# Designing a minibinder against a DUF192 domain-containing protein

The target is a DUF192 domain-containing protein: MTRLVHRHDGNESVLATDVTVADSFLQQARGLMFRSSFPGGSALVFPFDHAAKRTLHMVAVPFDIDALWIRDDRVEHVARLSAWTGIGRGVADTVVELPAGAADSVSEGDVVRLDD

The starting minibinder: DEEEEFTEAEIEKLLKGLKRVFPNSPEAHEIARVFDETKDKKKALKLVREFFKNNPRLFDDDD

The predicted pose of the binder on its target:
């Protein structure tokens, strides 16, 4: 069972247990757009083959989310993105979208990774 | 139809956001203009979905 796990100063927790990996161009193009909700315990993970500046917008996303920009399993940037209008940017080889509030304990520099 | 749950007001928010994120896109402005003229929610959502087939929600800045 794939889980999204978080570690901060030796303290580990599970951020999500219902993980979807968006590894196709079409999945990455759409993400959460046109969905009515994003259930608690869910994560949408966007892997890339290299780190780059990645911009995420909230057009057609009618709910707030927490977003993580991750490089080499460490959080480069964490943001709450507002419904409809949010936009965020960070250096990442992986971007993670979570329901609003799920990343409240996550700070830049923390470890976030997938764990089987 | 539940696939078309966005209200007219929500579509206006969507289109305002679309123009804000893509301010130099003639297509984005045309979609907004057509909705302002017709108030056809289904047509607007179809055009927006087609727009995003080639303009991903998560993109990189010239890597």
């Amino acid at each position: 069972m794939t889980r999204l796990v978080h570690r901060h100063d030796g303290n580990e927790s599970v951020l999500a247990t219902d993980v979807t990996v968006a590894d196709s161009f079409l999945q990455q193009a759409r993400g959460l757009m046109f969905r009515s909700s994003f259930p608690g315990g869910s994560a949408l993970v966007f892997p890339f083959d290299h780190a780059a500046k990645r911009t995420l917008h909230m057009v057609a996303v009618p709910f707030d989310i927490d977003a993580l920009w991750i490089r080499d399993d460490r959080v480069e940037h964490v943001a709450r993105l507002s419904a409809w209008t949010g936009i965020g940017r960070g250096v990442a080889d992986t971007v993670v979208e979570l329901p609003a509030g799920a990343a409240d304990s996550v700070s830049e520099g923390d470890v976030v990774r997938l764990d089987d | 139809d539940e696939e078309e749950e966005f209200t007219e007001a929500e579509i206006e928010k969507l289109l305002k956001g679309l123009k804000r994120v893509f301010p130099n896109s003639p297509e984005a402005h045309e979609i907004a203009r057509v909705f302002d003229e017709t108030k056809d929610k289904k047509k607007a959502l179809k055009l927006v979905r087609e727009f995003f087939k080639n303009n991903p929600r998560l993109f990189d800045d010239d890597d």

Every structure and binding outcome described here is a computational prediction, not a measurement.

## Around the target's Phe34 and Trp84

The first candidate makes two swaps in the binder, Glu3→Gly and Leu14→Met, which together are expected to help. Glu3 has no lasting contact, whereas glycine forms a backbone hydrogen bond with the target's Phe34. In helix 1, Met14 keeps leucine's contacts with target Ala60 and Trp84 but leaves Val59. The new bond may explain the gain, though neither swap is tested alone. Both carry forward.

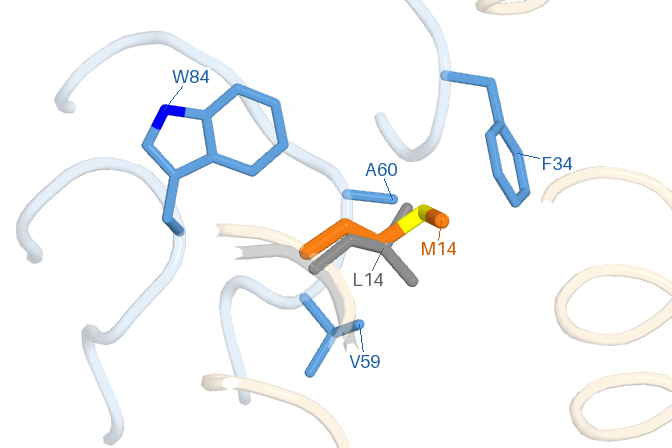
Leu14→Met, with the old side chain gray, the new one orange, and target Phe34, Val59, Ala60 and Trp84 blue. Dashes in these pictures mark polar contacts in a single prediction; the description keeps to bonds found in a majority of the models.

Leu45→Phe with Arg49→Met, both in helix 3, is expected to hurt relative to the best design so far. Both positions touch the target's Phe34 before and after, and binder Met14 now joins them. More hydrophobic surface around this ring apparently isn't enough, and the pair is dropped.

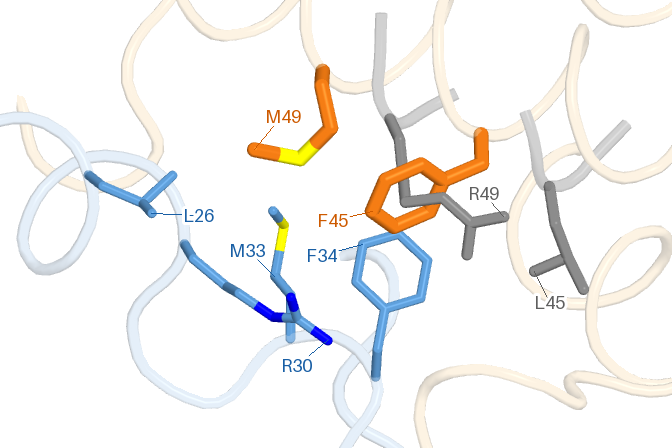
Leu45→Phe and Arg49→Met beside target Leu26, Arg30, Met33 and Phe34.

Lys53→Ser with Arg57→Tyr is expected to make little difference. Binder position 53 only grazes the target's Phe25 either way. In the loop after helix 3, tyrosine trades arginine's salt bridge to target Glu97 for a hydrogen bond and touches more of the surrounding pocket, but loses the hydrogen bonds to His57. These changes may cancel, and neither swap is kept.

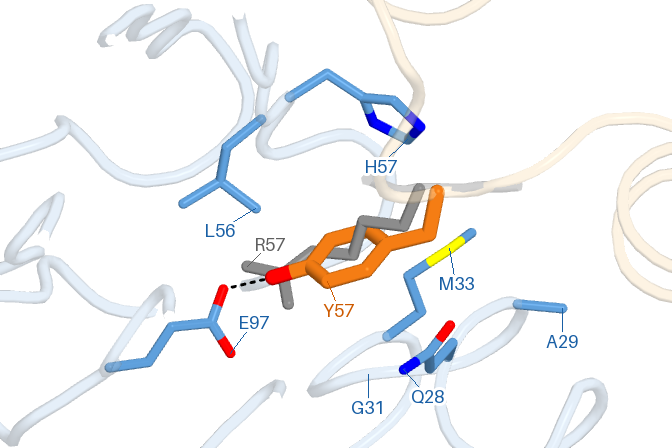
Arg57→Tyr among target Ala29, Met33, Leu56, His57 and Glu97.

Next come Asp1→Glu and Val48→Leu, which are expected to hurt. The binder's first residue loses its faint contact with target Arg35 and Ser36. Leu48 meets target Phe34 as valine does, but binder Phe6 comes away from Ala60 and Pro62, perhaps because the larger side chain crowds this patch. Both are discarded.

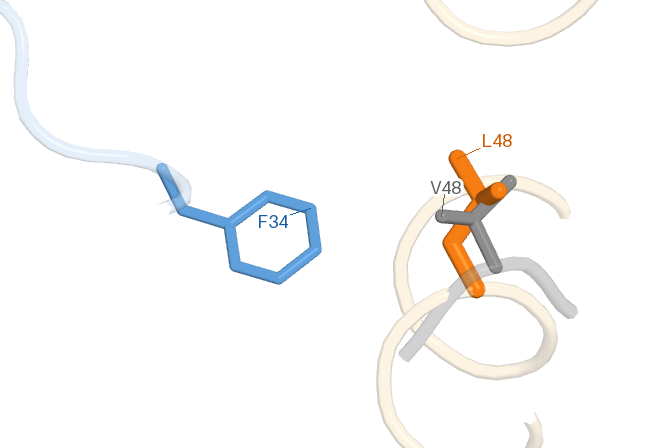
Val48→Leu next to target Phe34.

## The binder's loops and the pocket by target His57

Arg57→Gln combined with Leu58→Val is expected to help. Glutamine replaces the salt bridge to target Glu97 with a hydrogen bond, keeps the bonds to His57 and adds one to the Leu32 backbone, although the Ala29 bond is absent in this model. On the binder's strand, Val58 leaves target Arg54 but still covers the hydrophobic Phe46, Phe48, Leu56 and Val95. Binder Pro56 also gains a backbone hydrogen bond to His57. An amide plausibly suits a pocket lined with exposed backbone groups, and both swaps stay.

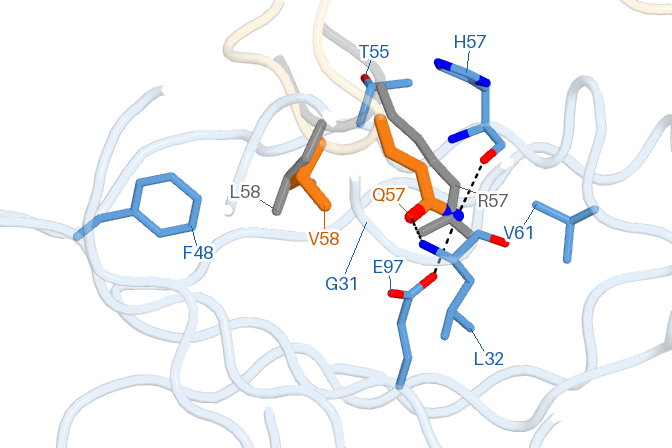
Arg57→Gln and Leu58→Val with target Leu32, Phe48, His57 and Glu97.

On its own, Glu2→Pro is expected to help. Glutamate only brushes the target's Phe34, while proline rests against it, and binder Val48 loses its contact there. A rigid, nonpolar ring is probably a better partner for an aromatic face than a carboxylate is. Pro2 joins the best design so far.

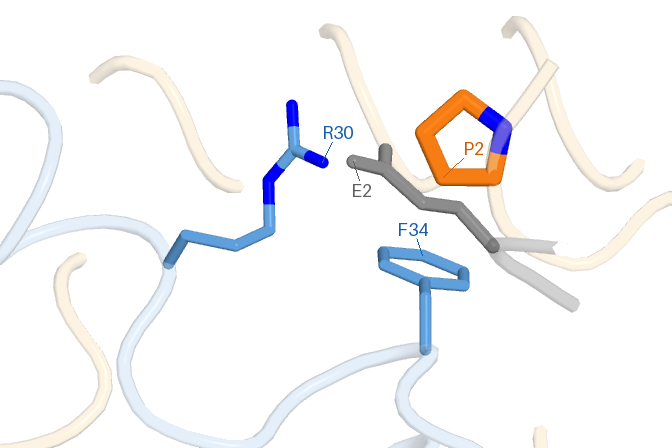
Glu2→Pro near target Arg30 and Phe34.

The candidate with Arg20→Leu and Pro56→Gly is expected to help binding. In helix 1, leucine turns a marginal contact with target Thr85 into real packing. Gly56 gives up proline's contact with target Ala29 but retains the bond to His57. Elsewhere, binder Leu18 reaches target Val59, and binder Arg49 comes close to the target's similarly charged Arg30. Improved helix packing may outweigh that repulsion, and both swaps are retained.

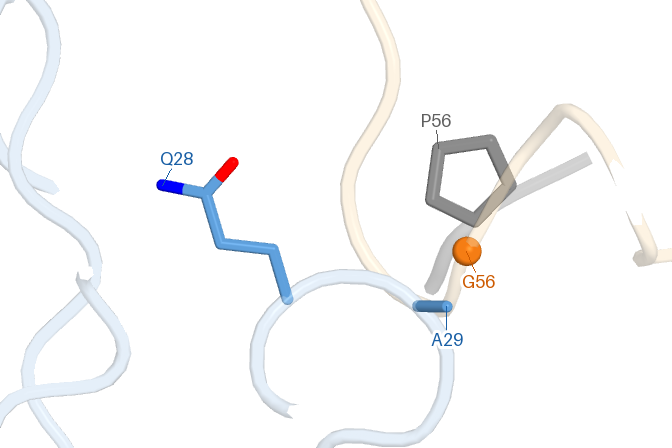
Pro56→Gly beside target Gln28 and Ala29.

Pro2→Glu together with Gln57→Ile is expected to hurt badly. The binder can no longer be placed reliably, so there are no new contacts to read. Earlier designs dock with Glu2, which casts more suspicion on isoleucine: its side chain cannot make glutamine's hydrogen bonds to target Leu32, His57 and Glu97. Pro2 and Gln57 remain.

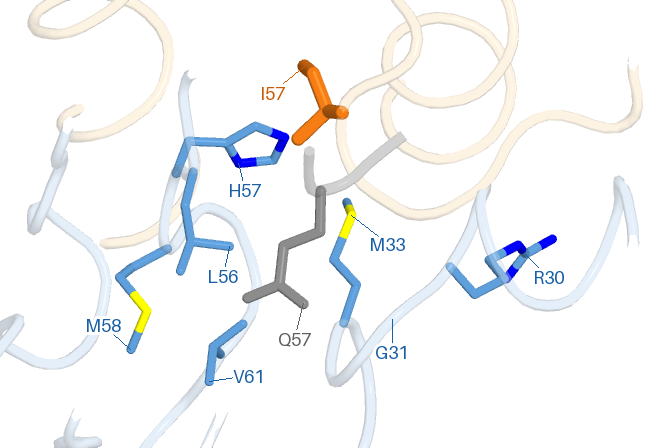
Gln57→Ile, laid onto the earlier design's pose, among target Gly31, Met33, Leu56 and His57.

## The hydrophobic contact surfaces

With Phe6→Leu and Phe52→Gln, the change is expected to hurt a great deal. The binder's Phe6 spans target Phe34, Ala60 and Trp84, while leucine finds no stable partner. In helix 3, Phe52 lies across target Met33, His57 and Val59, of which glutamine keeps only Met33. Both rings seem to supply breadth that their replacements lack, and both stay in place.

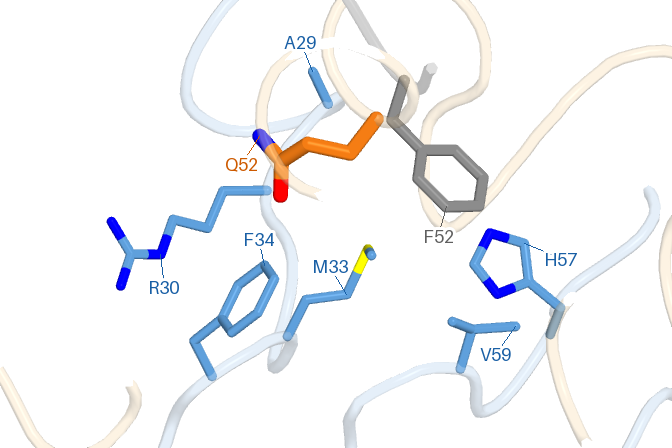
Phe52→Gln facing target Met33, Phe34, His57 and Val59.

Pairing Phe6→Val with Val58→Phe is expected to hurt. Val6, like Leu6, makes no lasting contact. Phe58 adds target Arg54 and Leu56 to valine's partners, but binder Asp60 loses its salt bridge to that same Arg54. Either the missing ring or the disturbed strand could be responsible, and the candidate is set aside.

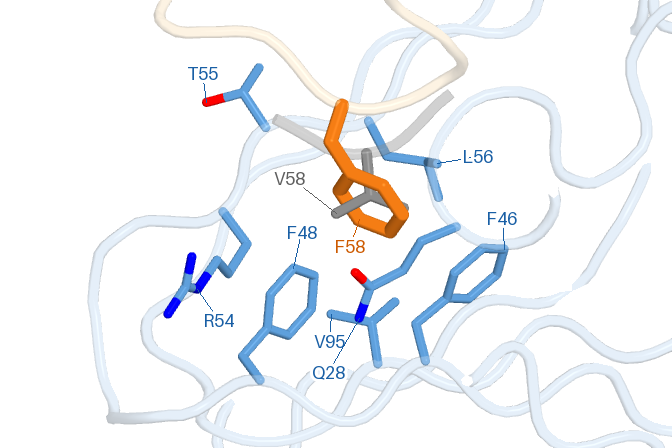
Val58→Phe among target Phe46, Phe48, Arg54, Leu56 and Val95.

Lys13→Phe and Leu45→Val are jointly expected to hurt. Binder position 13 still meets target Trp84, and position 45 still meets Phe34, which also picks up the binder's Met14 and Val48. The contacts don't explain the decline. Neither swap is adopted.

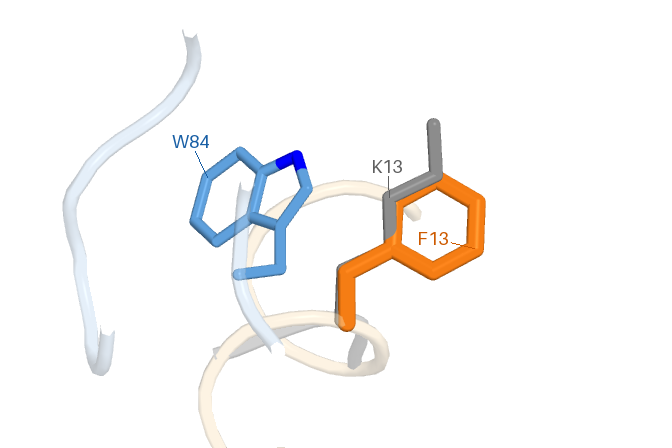
Lys13→Phe alongside target Trp84.

Another candidate brings Met14→Ala and Gln57→Arg, a combination expected to hurt severely. Alanine still touches target Ala60 and Trp84, but has far less surface to bury. Arginine restores the salt bridge to target Glu97 while losing the hydrogen bonds that Gln57 now makes to Ala29 and Leu32. Both changes could contribute, and both are rejected.

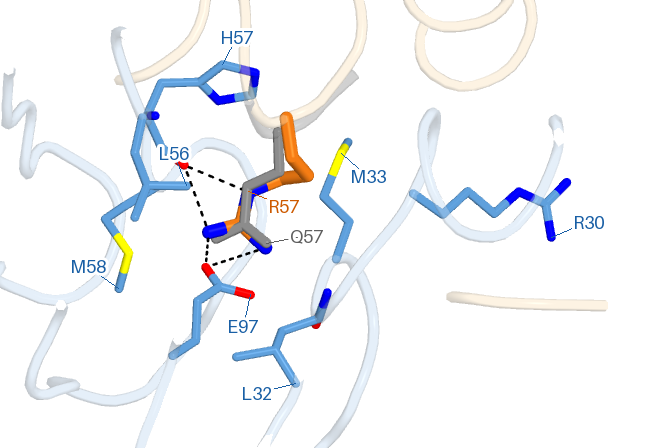
Gln57→Arg amid target Arg30, Leu32, Met33, His57 and Glu97.

The single swap Val21→Tyr, in helix 1, is expected to hurt sharply. Valine nestles among target His57, Val59 and Ile87. Tyrosine keeps Ile87 and hydrogen bonds to the Thr85 backbone, but abandons His57 and Val59, and binder Leu18 loses Val59 too. The site appears to be sized for a small side chain, so valine stays.

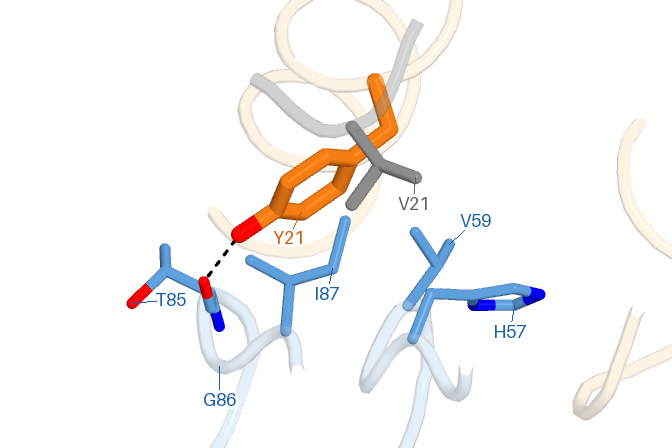
Val21→Tyr with target His57, Val59, Thr85 and Ile87.

## Charged edges and the paired strand

Glu10→Gln plus Arg49→Lys is expected to help. Gln10 lies against target Trp84 just as glutamate does. Lys49 preserves the contacts with target Arg30 and Phe34, but the close approach of like charges disappears. Lysine is still positive, so any relief presumably comes from where its charge sits. Both swaps enter the best design so far.

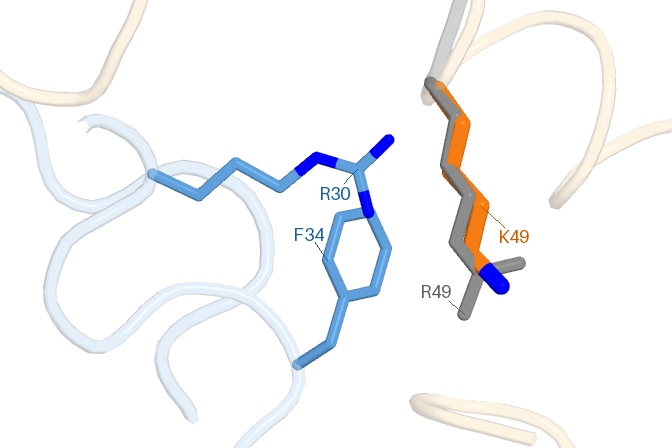
Arg49→Lys beside target Arg30 and Phe34.

Taken together, Leu18→Arg and Phe59→Ala are expected to hurt greatly, and no dependable binding arrangement emerges. In the best design so far, Leu18 touches target Val59, while Phe59 pairs its backbone with target Thr55 and lies over Thr55 and His57. Putting a charge at a nonpolar contact or stripping the ring from the strand could each be costly. Neither is carried forward.

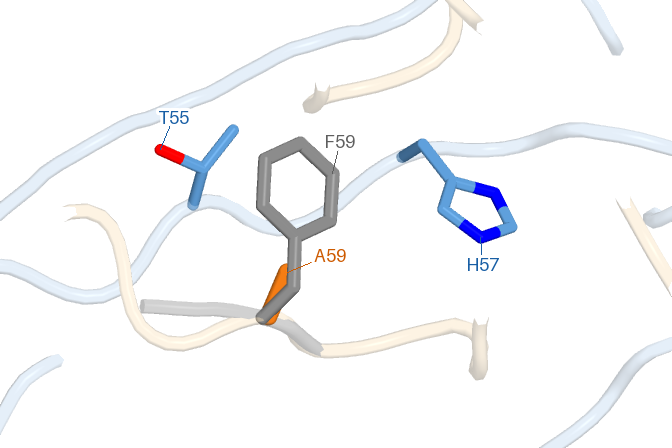
Phe59→Ala by target Thr55 and His57.

The swaps Lys13→Gly and Asp61→Ile are expected to hurt. Glycine all but loses lysine's contact with target Trp84 and may also loosen helix 1. Asp61 makes a backbone hydrogen bond with target Lys53, a hydrogen bond to Thr55 and a salt bridge with Arg89, whereas isoleucine merely skims this polar patch. The pair is dropped.

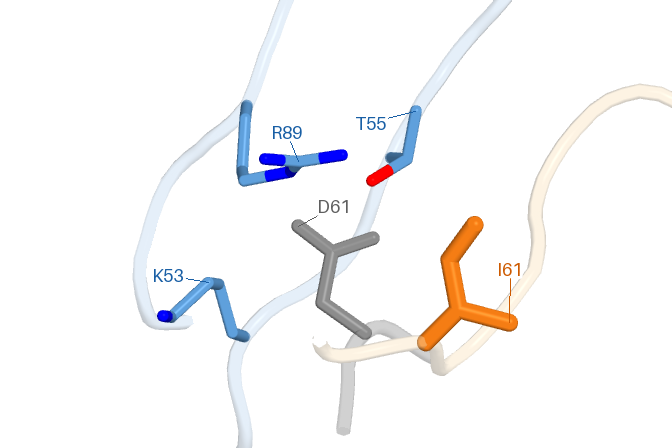
Asp61→Ile near target Lys53, Thr55 and Arg89.

Introducing Leu18→Met and Asp60→Trp is expected to hurt. Methionine maintains the contact with target Val59. Tryptophan leans on target Ala52 and Arg54 but forfeits aspartate's salt bridge to Arg54, which seems the likelier cause. Leu18 and Asp60 remain.

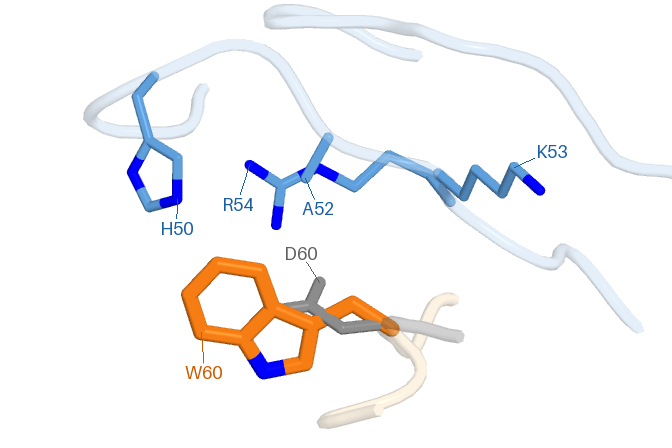
Asp60→Trp with target His50, Ala52, Lys53 and Arg54.

## The whole interface

The best design overall carries Glu2→Pro, Glu3→Gly, Glu10→Gln, Leu14→Met, Arg20→Leu, Arg49→Lys, Pro56→Gly, Arg57→Gln and Leu58→Val. It is predicted to bind far better than the starting design, with a confidently modelled interface.

Its sequence: DPGEEFTEAQIEKMLKGLKLVFPNSPEAHEIARVFDETKDKKKALKLVKEFFKNNGQVFDDDD

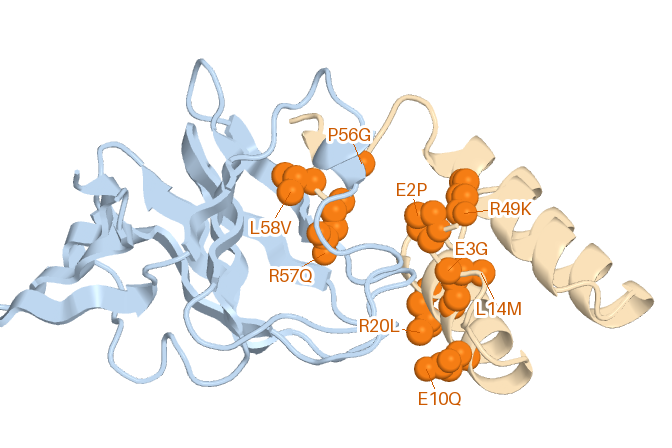
The final complex, with the target pale blue, the binder pale orange and side chains that differ from the start as orange spheres.

The predictions favor a binder that covers the target's Phe34, Val59, Ala60 and Trp84 with well-fitted hydrophobic side chains. On the binder, that means aromatic rings at positions 6 and 52, methionine at 14, leucines at 18, 20 and 45, a small valine at 21 and proline at 2. Only the last two preferences rest on single swaps; the others are inferred from pairs.

By the target's His57 and Glu97, the models prefer glutamine at binder position 57, where it can hydrogen bond to both backbone and side-chain groups. The binder then pairs its backbone with target Thr55 and Lys53, offering a compact hydrophobe at 58, an aromatic ring at 59, and aspartates at 60 and 61 for the target's Arg54 and Arg89.

The predictions argue against extra bulk at binder positions 21 and 48, a purely nonpolar residue at 57, a charge at 18, loss of the interface's aromatic rings or aspartates, and a positive charge pressed close to the target's Arg30.